The binder covers a mostly helical surface of the regulatory protein RecX from Thermodesulfobacteriales, where exposed nonpolar side chains lie among acidic and basic ones. All structures and binding outcomes described here come from computation, not from measurement.

Target sequence: MTFDDEREKPSWREIDKMRDRSAHTRNRRDETALESALKDKWVKERYLKEVEKLFAGKKGTPEHDKALSRIHKSYGTNRFNKAVRDYVKEYGIPEDWGTLILLLDHKDAEIVCEAMKALKGLYPSKGPVEKQGFLSKVRVLSITAKSEKIQEEAMALLDELRA

Starting minibinder: MRLSRRERRRRRRFSRRYPRLSPRERMRELKREAEEALARAQAGGGPLSPRDQELLDFAFEEAWRRYRRRQARRAR

Predicted starting complex, target first:
């Protein structure tokens, strides 16, 4: 897994792919197995750090602010689904609670499920009103979502948070 | 899981609404009614009526029980 959302380090399989490409271009240095393992760790850590900087840099721009604003301005209209898809394609899942709540109304089940995951991560830091609003929306999704994936994810989230 | 007194009363009231439907068909109808309840609140610009809130609570309880049964089967 690449950096995509800061939660989990990439799998060893993905690290091995980067290492294989690096080994193909860098094998001429006569590195030991130990030195290669240490370089792989350093490469992985640097990659994750650079990806975080890239997303942070993009999100500090007027272009990002405009794209985020389009999500909010289009909410409740036929243009909402495209505005969200365009944003996510360029910047990844939004990081703020308010925008993530809006994404729960998106038609793409993958986007809705990713938004639920992000909101779950923010949930402990929120106040009672924000928590109740979120739980209410997730409860509605568990009943009315067209996608079984969304319904199951919503139920699993409610199950976890009720414990 | 043991139901509260309020939950048992709600279940009795709503279980009479769909006597000829299979559990799957019943859930489909509850989903439709839940969607209509949400649409009424949206059109009215205010909160759900007490009756519509009761309907949503029942629909969630039914969906929750179905979810829990599926989880129990998958754990086997």
């Amino acid at each position: 897994m690449t950096f995509d959302d800061e939660r989990e380090k990439p799998s060893w399989r993905e690290i091995d792919k980067m290492r294989d490409r690096s080994a193909h271009t860098r094998n001429r240095r006569d590195e030991t197995a130990l030195e290669s393992a240490l370089k792989d760790k350093w490469v992985k850590e640097r990659y994750l750090k650079e990806v975080e900087k890239l997303f942070a840099g993009k999100k500090g721009t007027p272009e990002h602010d405009k794209a985020l604003s389009r999500i909010h301005k289009s909410y409740g209209t036929n243009r909402f689904n495209k505005a969200v898809r365009d944003y996510v394609k360029e910047y990844g899942i939004p990081e703020d609670w308010g925008t993530l709540i809006l994404l729960l109304d998106h038609k793409d089940a993958e986007i809705v499920c990713e938004a639920m995951k992000a909101l779950k991560g923010l949930y402990p830091s929120k106040g009672p009103v924000e928590k109740q609003g979120f739980l209410s929306k997730v409860r509605v999704l568990s009943i009315t979502a067209k996608s079984e994936k969304i319904q199951e994810e919503a139920m699993a989230l409610l199950d976890e948070l009720r414990a | 899981m043991r139901l509260s007194r309020r939950e048992r009363r709600r279940r009795r009231r709503f279980s009479r609404r769909y006597p000829r439907l299979s559990p799957r068909e019943r859930m489909r109808e509850l989903k439709r009614e839940a969607e209509e309840a949400l649409a009424r609140a949206q059109a009215g610009g205010g909160p759900l009526s007490p009756r519509d809130q009761e309907l949503l609570d029942f629909a969630f309880e039914e969906a929750w029980r179905r979810y829990r049964r599926r989880q129990a089967r998958r754990a086997r």

The site runs from R139 to R162 of RecX. The binder has 76 residues, so every residue numbered above 100 belongs to the target. In the starting model, binder helix 2 sets K31, E35 and L38 against the stretch from V140 to K146. Helix 3 lays A59, F60, W64 and Y67 across I143, M155, L158 and their neighbours, while R70 and R74 pair with E152. Each variant is made from the incumbent, the best design so far.

## Variant 1: E61→D

E61→D on the binder leaves predicted binding about level with the incumbent. Neither the glutamate nor the shorter aspartate makes steady contact with RecX from this helix 3 position, and the charge is unchanged. E61 stays.

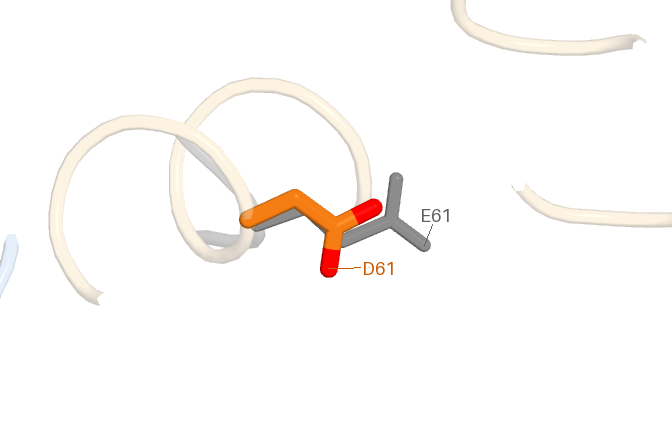
E61→D is shown with the old side chain gray and the new one orange; target residues, blue in close-ups, are too distant to be drawn here. These views use one predicted model apiece and draw its polar contacts as dashes; only those that persist from model to model count as bonds in the text.

## Variant 2: R68→V

In mutant R68→V, predicted target binding is greatly diminished. R68, on helix 3, has no steady target contact, yet the variant cannot be placed reliably on RecX. The contacts do not explain this, although β-branched valine may suit the helix poorly. R68 is kept.

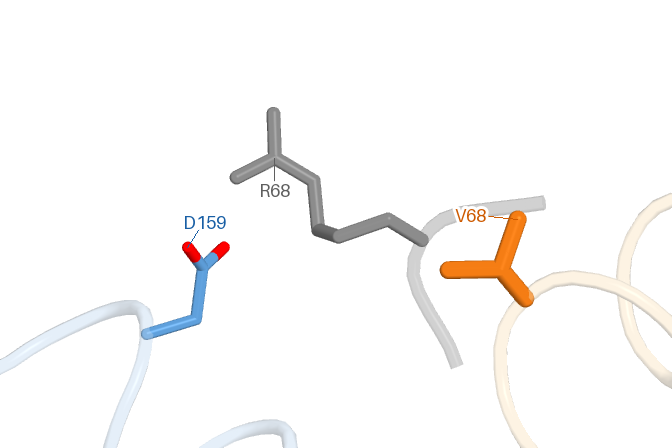
R68→V is shown near target D159.

## Variant 3: F60→W

The predicted affinity of F60→W falls far below that of the incumbent. F60 projects from helix 3 to sit among target R139, I143, M155 and L158; with tryptophan, no dependable complex emerges. The larger indole may not fit the space that holds the phenyl ring, and the substitution is dropped.

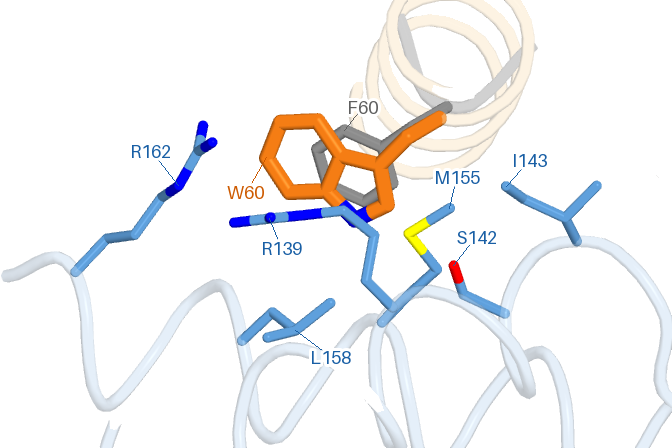
F60→W is overlaid on the earlier pose, with target R139, S142, I143, M155, L158 and R162.

## Variant 4: S15→G

With S15→G, the modelled association with the target seems to improve. Neither residue makes steady contact with RecX from this binder loop. Elsewhere, K31 gains a hydrogen bond to target Q151, while A59 loses its packing against I143. Glycine permits backbone angles that serine disfavours, so the loop may let the helices settle differently. The variant becomes the incumbent.

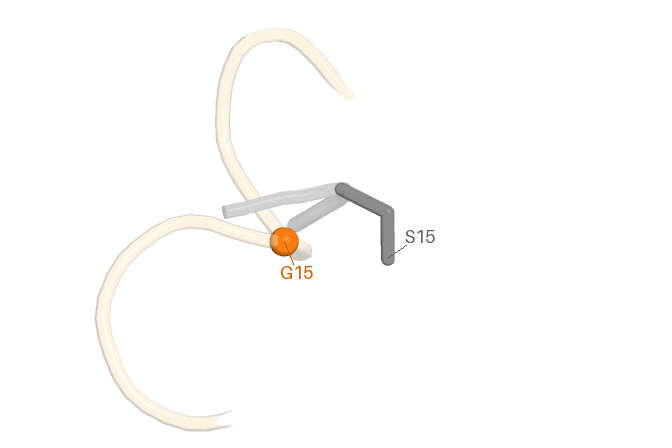
S15→G is shown with no target residue near enough to draw.

## Variant 5: D57→L

D57→L probably makes a much worse binder, according to the prediction. In the incumbent, D57 on helix 3 forms a salt bridge with target R139. Leucine is similar in size but cannot pair with arginine, which may be why the variant has no well-defined binding mode. D57 remains.

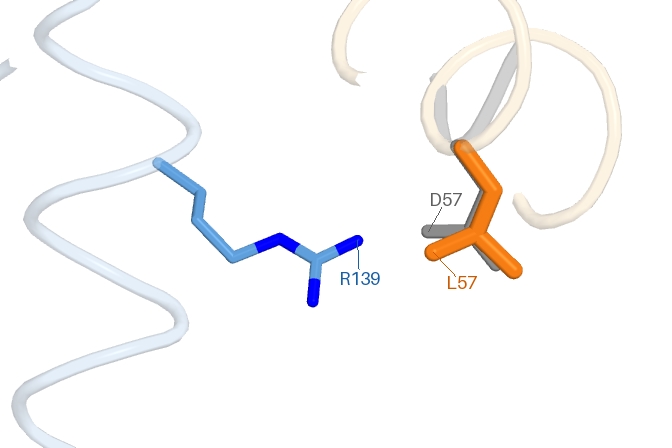
D57→L is overlaid on the earlier pose beside target R139.

## Variant 6: F60→W with G15

F60→W on the binder, now in the G15 background, sends predicted binding far below the incumbent. Here F60 rests against target R139, M155 and L158, and tryptophan again leaves the binder's placement uncertain. The altered loop apparently does not help accommodate the larger ring, so F60 stays.

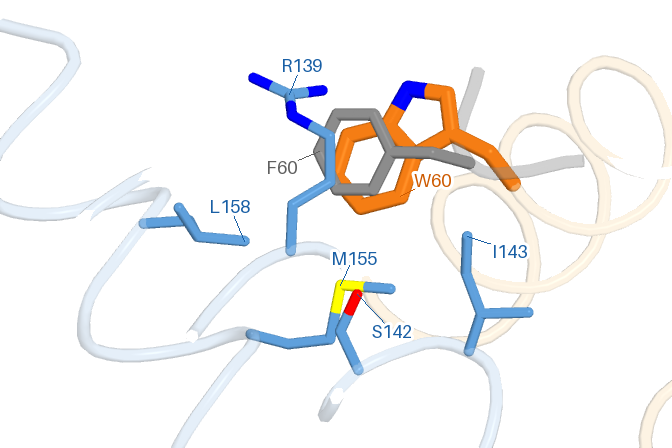
F60→W is shown among target R139, S142, I143, M155 and L158.

## Variant 7: A59→V

In mutant A59→V, predicted target binding is enhanced. The alanine on helix 3 only grazes target I143, whereas valine packs against it. The added methyl groups plausibly close a small nonpolar gap, restoring the contact that loosened with S15→G. V59 joins G15 in the incumbent.

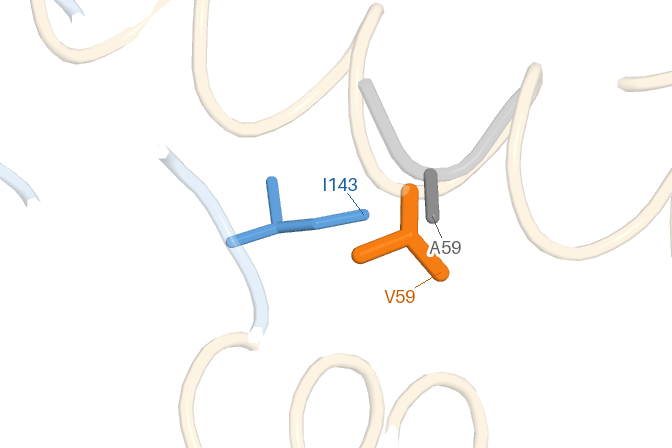
A59→V is shown beside target I143.

## Variant 8: L56→V/R68→M/R70→N

The computed affinity of L56→V/R68→M/R70→N is sharply diminished versus the incumbent. Before these helix 3 changes, L56 brushes target V140 and I143, R68 just reaches D159, and R70 forms a salt bridge with E152. Afterwards, no reliable arrangement is found. Loss of the salt bridge is a plausible cause, but the substitutions cannot be separated, and none is kept.

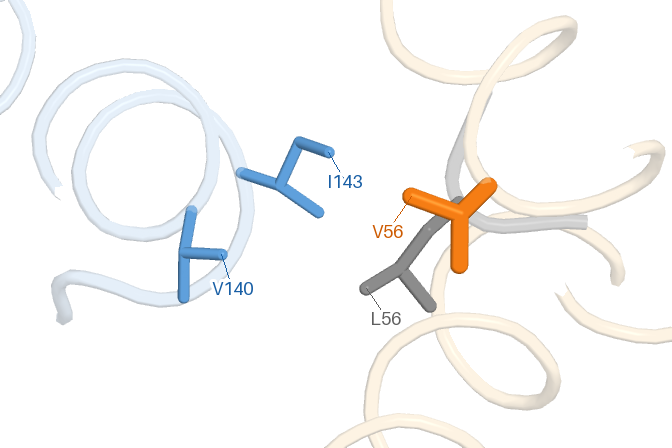
L56→V is shown with target V140 and I143.

## Variant 9: R66→Y

With R66→Y, the modelled association seems to deteriorate severely. R66 on helix 3 has no steady partner on RecX, yet the tyrosine variant lacks a convincing docked position. The contacts offer no explanation, and the incumbent stands.

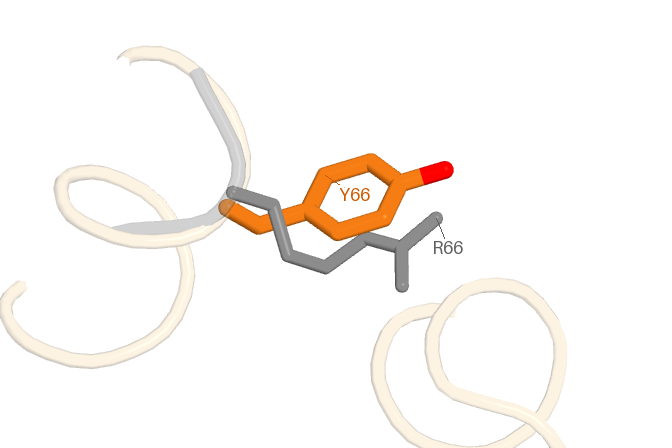
R66→Y is shown with no target residue in drawing range.

## Variant 10: Q71→K

Q71→K is probably a neutral change for predicted binding. Glutamine, late in helix 3, makes no steady target contact, while lysine forms a salt bridge with D159. However, L38 loses its packing against target T144, and F60 against I143. The gain and losses may cancel, and the variant is not adopted.

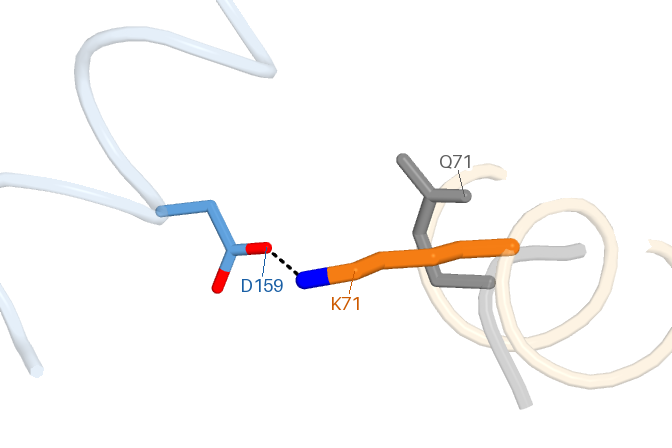
Q71→K is shown beside target D159.

## Variant 11: E35→R/R68→L/Q71→K

E35→R/R68→L/Q71→K on the binder raises predicted binding over the incumbent. On helix 2, R35 lies against target T144, as E35 did. Position 68 trades a glancing contact with D159 for one with R162. K71 both packs against D159 and forms a salt bridge with it, despite the like charge of nearby R162, and Y67 gains a hydrogen bond to D159.

Since Q71→K alone is neutral, the gain appears to need at least one of its companions. Removing R68 might ease the crowding of positive charge around K71, but no variant isolates that effect. All three substitutions are carried forward.

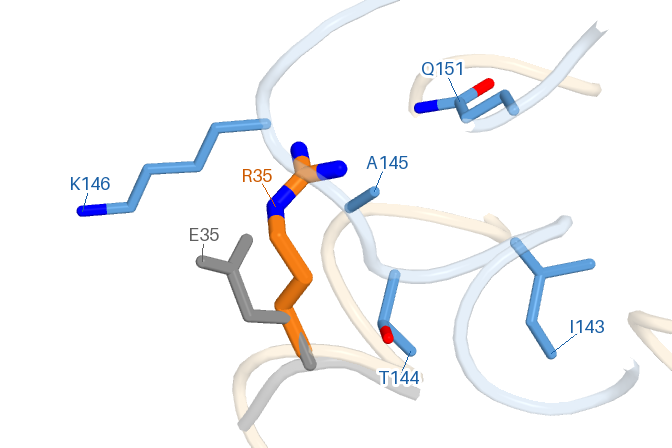
E35→R is shown with target I143, T144, A145, K146 and Q151.

## Variant 12: F60→R

In mutant F60→R, predicted target binding is drastically diminished. F60 contacts target I143, M155, L158 and R139, whereas the arginine variant has no trustworthy placement. Burying a positive charge among nonpolar groups, next to another arginine, is likely to be costly. F60 is retained.

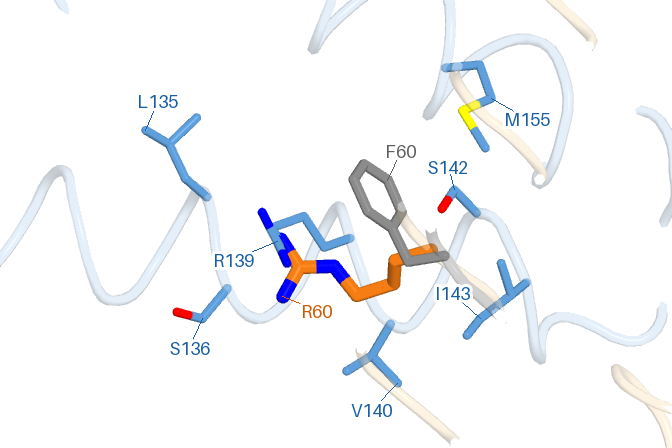
F60→R is overlaid on the earlier pose, with target residues including R139, V140, I143 and M155.

## Variant 13: L68→Q

L68→Q roughly retains the predicted affinity of the incumbent. Leucine's slight contact with target R162 gives way to a hydrogen bond from glutamine to D159, while Y67 loses its own bond to that residue. D159 seems simply to exchange donors, and L68 stays.

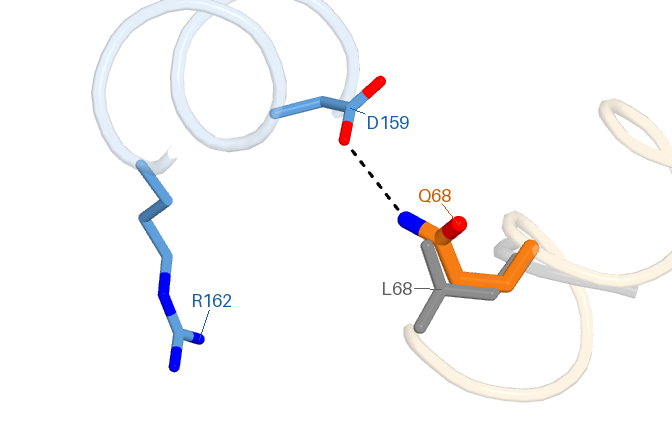
L68→Q is shown with target D159 and R162.

## Variant 14: K31→L

With K31→L, the computed association seems to deteriorate greatly. K31 on helix 2 lies along target I143 and Q151 and hydrogen bonds to the latter; with leucine, the complex is poorly defined. Leucine is shorter and has no side-chain donor, which suggests that lysine's reach, its polar tip or both matter here. K31 is kept.

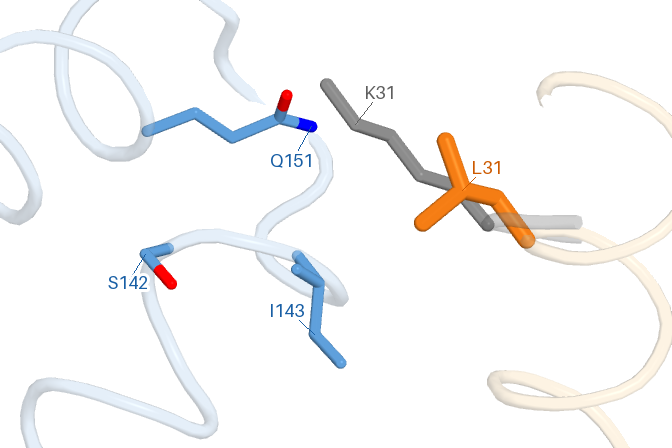
K31→L is overlaid on the earlier pose, with target S142, I143 and Q151.

## Variant 15: Y18→L/R35→Y/L56→F

Y18→L/R35→Y/L56→F is expected to be a much worse binder. Loop position 18 has no steady target contact before or after, and Y35 meets T144 as R35 did. F56 packs against target R139, V140 and I143, where leucine only skimmed the last two, while K71 loses its packing against D159. Added local contact thus does not ensure a better prediction. The contacts do not identify which substitution is responsible, and all are dropped.

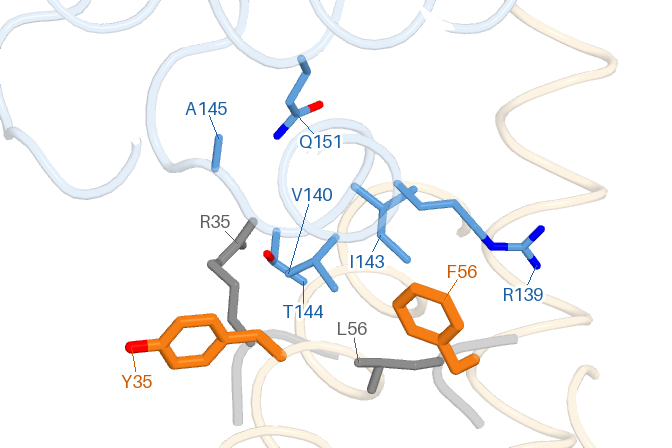
L56→F and R35→Y are shown with target R139, V140, I143, T144, A145 and Q151.

## Variant 16: L56→T

L56→T on the binder lowers predicted binding relative to the incumbent. Light contacts with target V140 and I143 become light contacts with R139 and I143. The decline comes even though R35 gains a hydrogen bond to the T144 backbone and D57 a salt bridge with R139. Threonine's polarity and weaker helix preference may outweigh those gains, though the contacts alone do not show this. L56 remains.

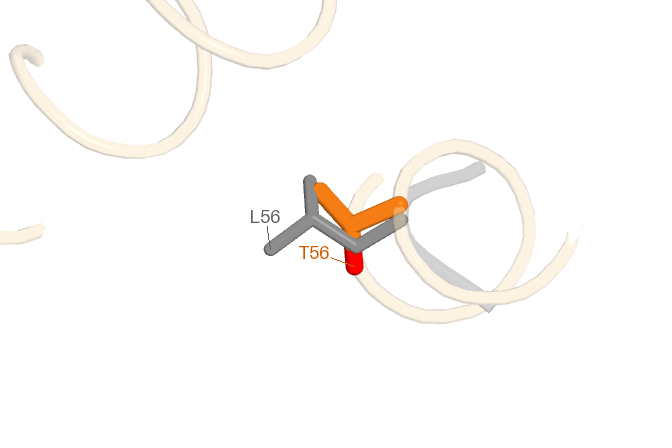
L56→T is shown with the old binder overlaid on the new pose and no target residue close enough to draw.

## Variant 17: L38→H/L56→Q/F60→L

In mutant L38→H/L56→Q/F60→L, predicted target binding is diminished. On helix 2, H38 keeps leucine's contact with target V140 but loses T144. Q56, like L56, only brushes V140 and I143. L60 still meets R139 and I143 but no longer reaches M155 or L158. Thinner coverage of the nonpolar patch is a reasonable explanation, though no single substitution can be blamed. The incumbent is unchanged.

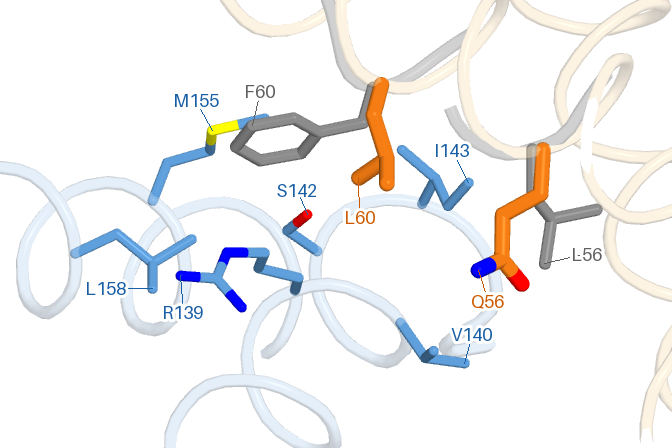
F60→L and L56→Q are shown with target R139, V140, S142, I143, M155 and L158.

## Variant 18: K71→E

The predicted affinity of K71→E is far below that of the incumbent. K71 lies against target D159 and forms a salt bridge with it, while the glutamate variant cannot be positioned with any certainty. Because uncharged glutamine is tolerated here in earlier designs, repulsion from D159 is a likelier cause than loss of the salt bridge alone. K71 stays.

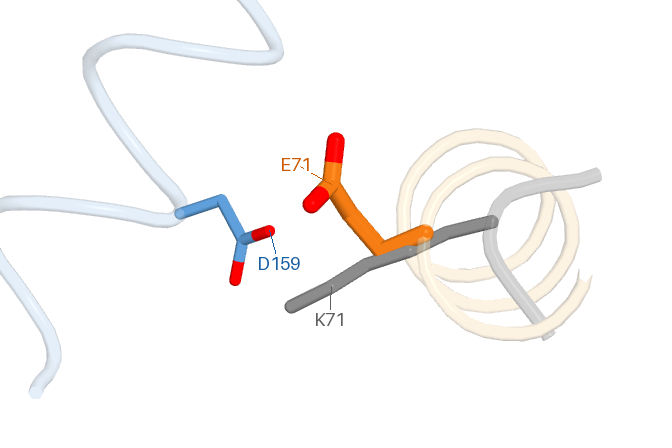
K71→E is overlaid on the earlier pose beside target D159.

## Final design and target preferences

The best design overall is variant 11, which carries S15→G/E35→R/A59→V/R68→L/Q71→K. It is predicted to bind far better than the starting design, and its interface is modelled with confidence.

Final sequence: MRLSRRERRRRRRFGRRYPRLSPRERMRELKREAREALARAQAGGGPLSPRDQELLDFVFEEAWRRYLRRKARRAR

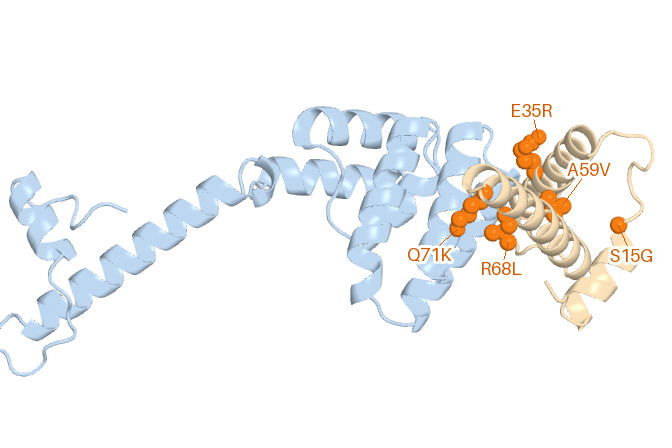
The final complex is shown with the target pale blue, the binder pale orange and the side chains that differ from the start as orange spheres.

The predictions favour a closely fitted nonpolar centre on binder helix 3. Phenylalanine at position 60 spans target R139, I143, M155 and L158, and valine at 59 reaches I143 better than alanine. W64 and Y67 extend the aromatic cover over M155 and D159, although neither is varied. On helix 2, L38 covers V140 and T144, R35 adds packing against T144, and position 31 appears to need a long hydrogen-bond donor such as lysine for Q151.

Around this centre, the models favour complementary charges: R70 opposite target E152, K71 opposite D159, and D57 within reach of R139. The predicted gain with K71 appears only alongside R35 and L68, after which position 68 accepts glutamine about as well as leucine. Away from the interface, glycine is preferred to serine at loop position 15.

The predictions disfavour tryptophan or arginine at binder position 60, leucine at 31 or 57, threonine at 56 and an acid at 71. They also disfavour tyrosine at 66 and valine at 68, so a helix position without steady target contact should not be assumed free to change.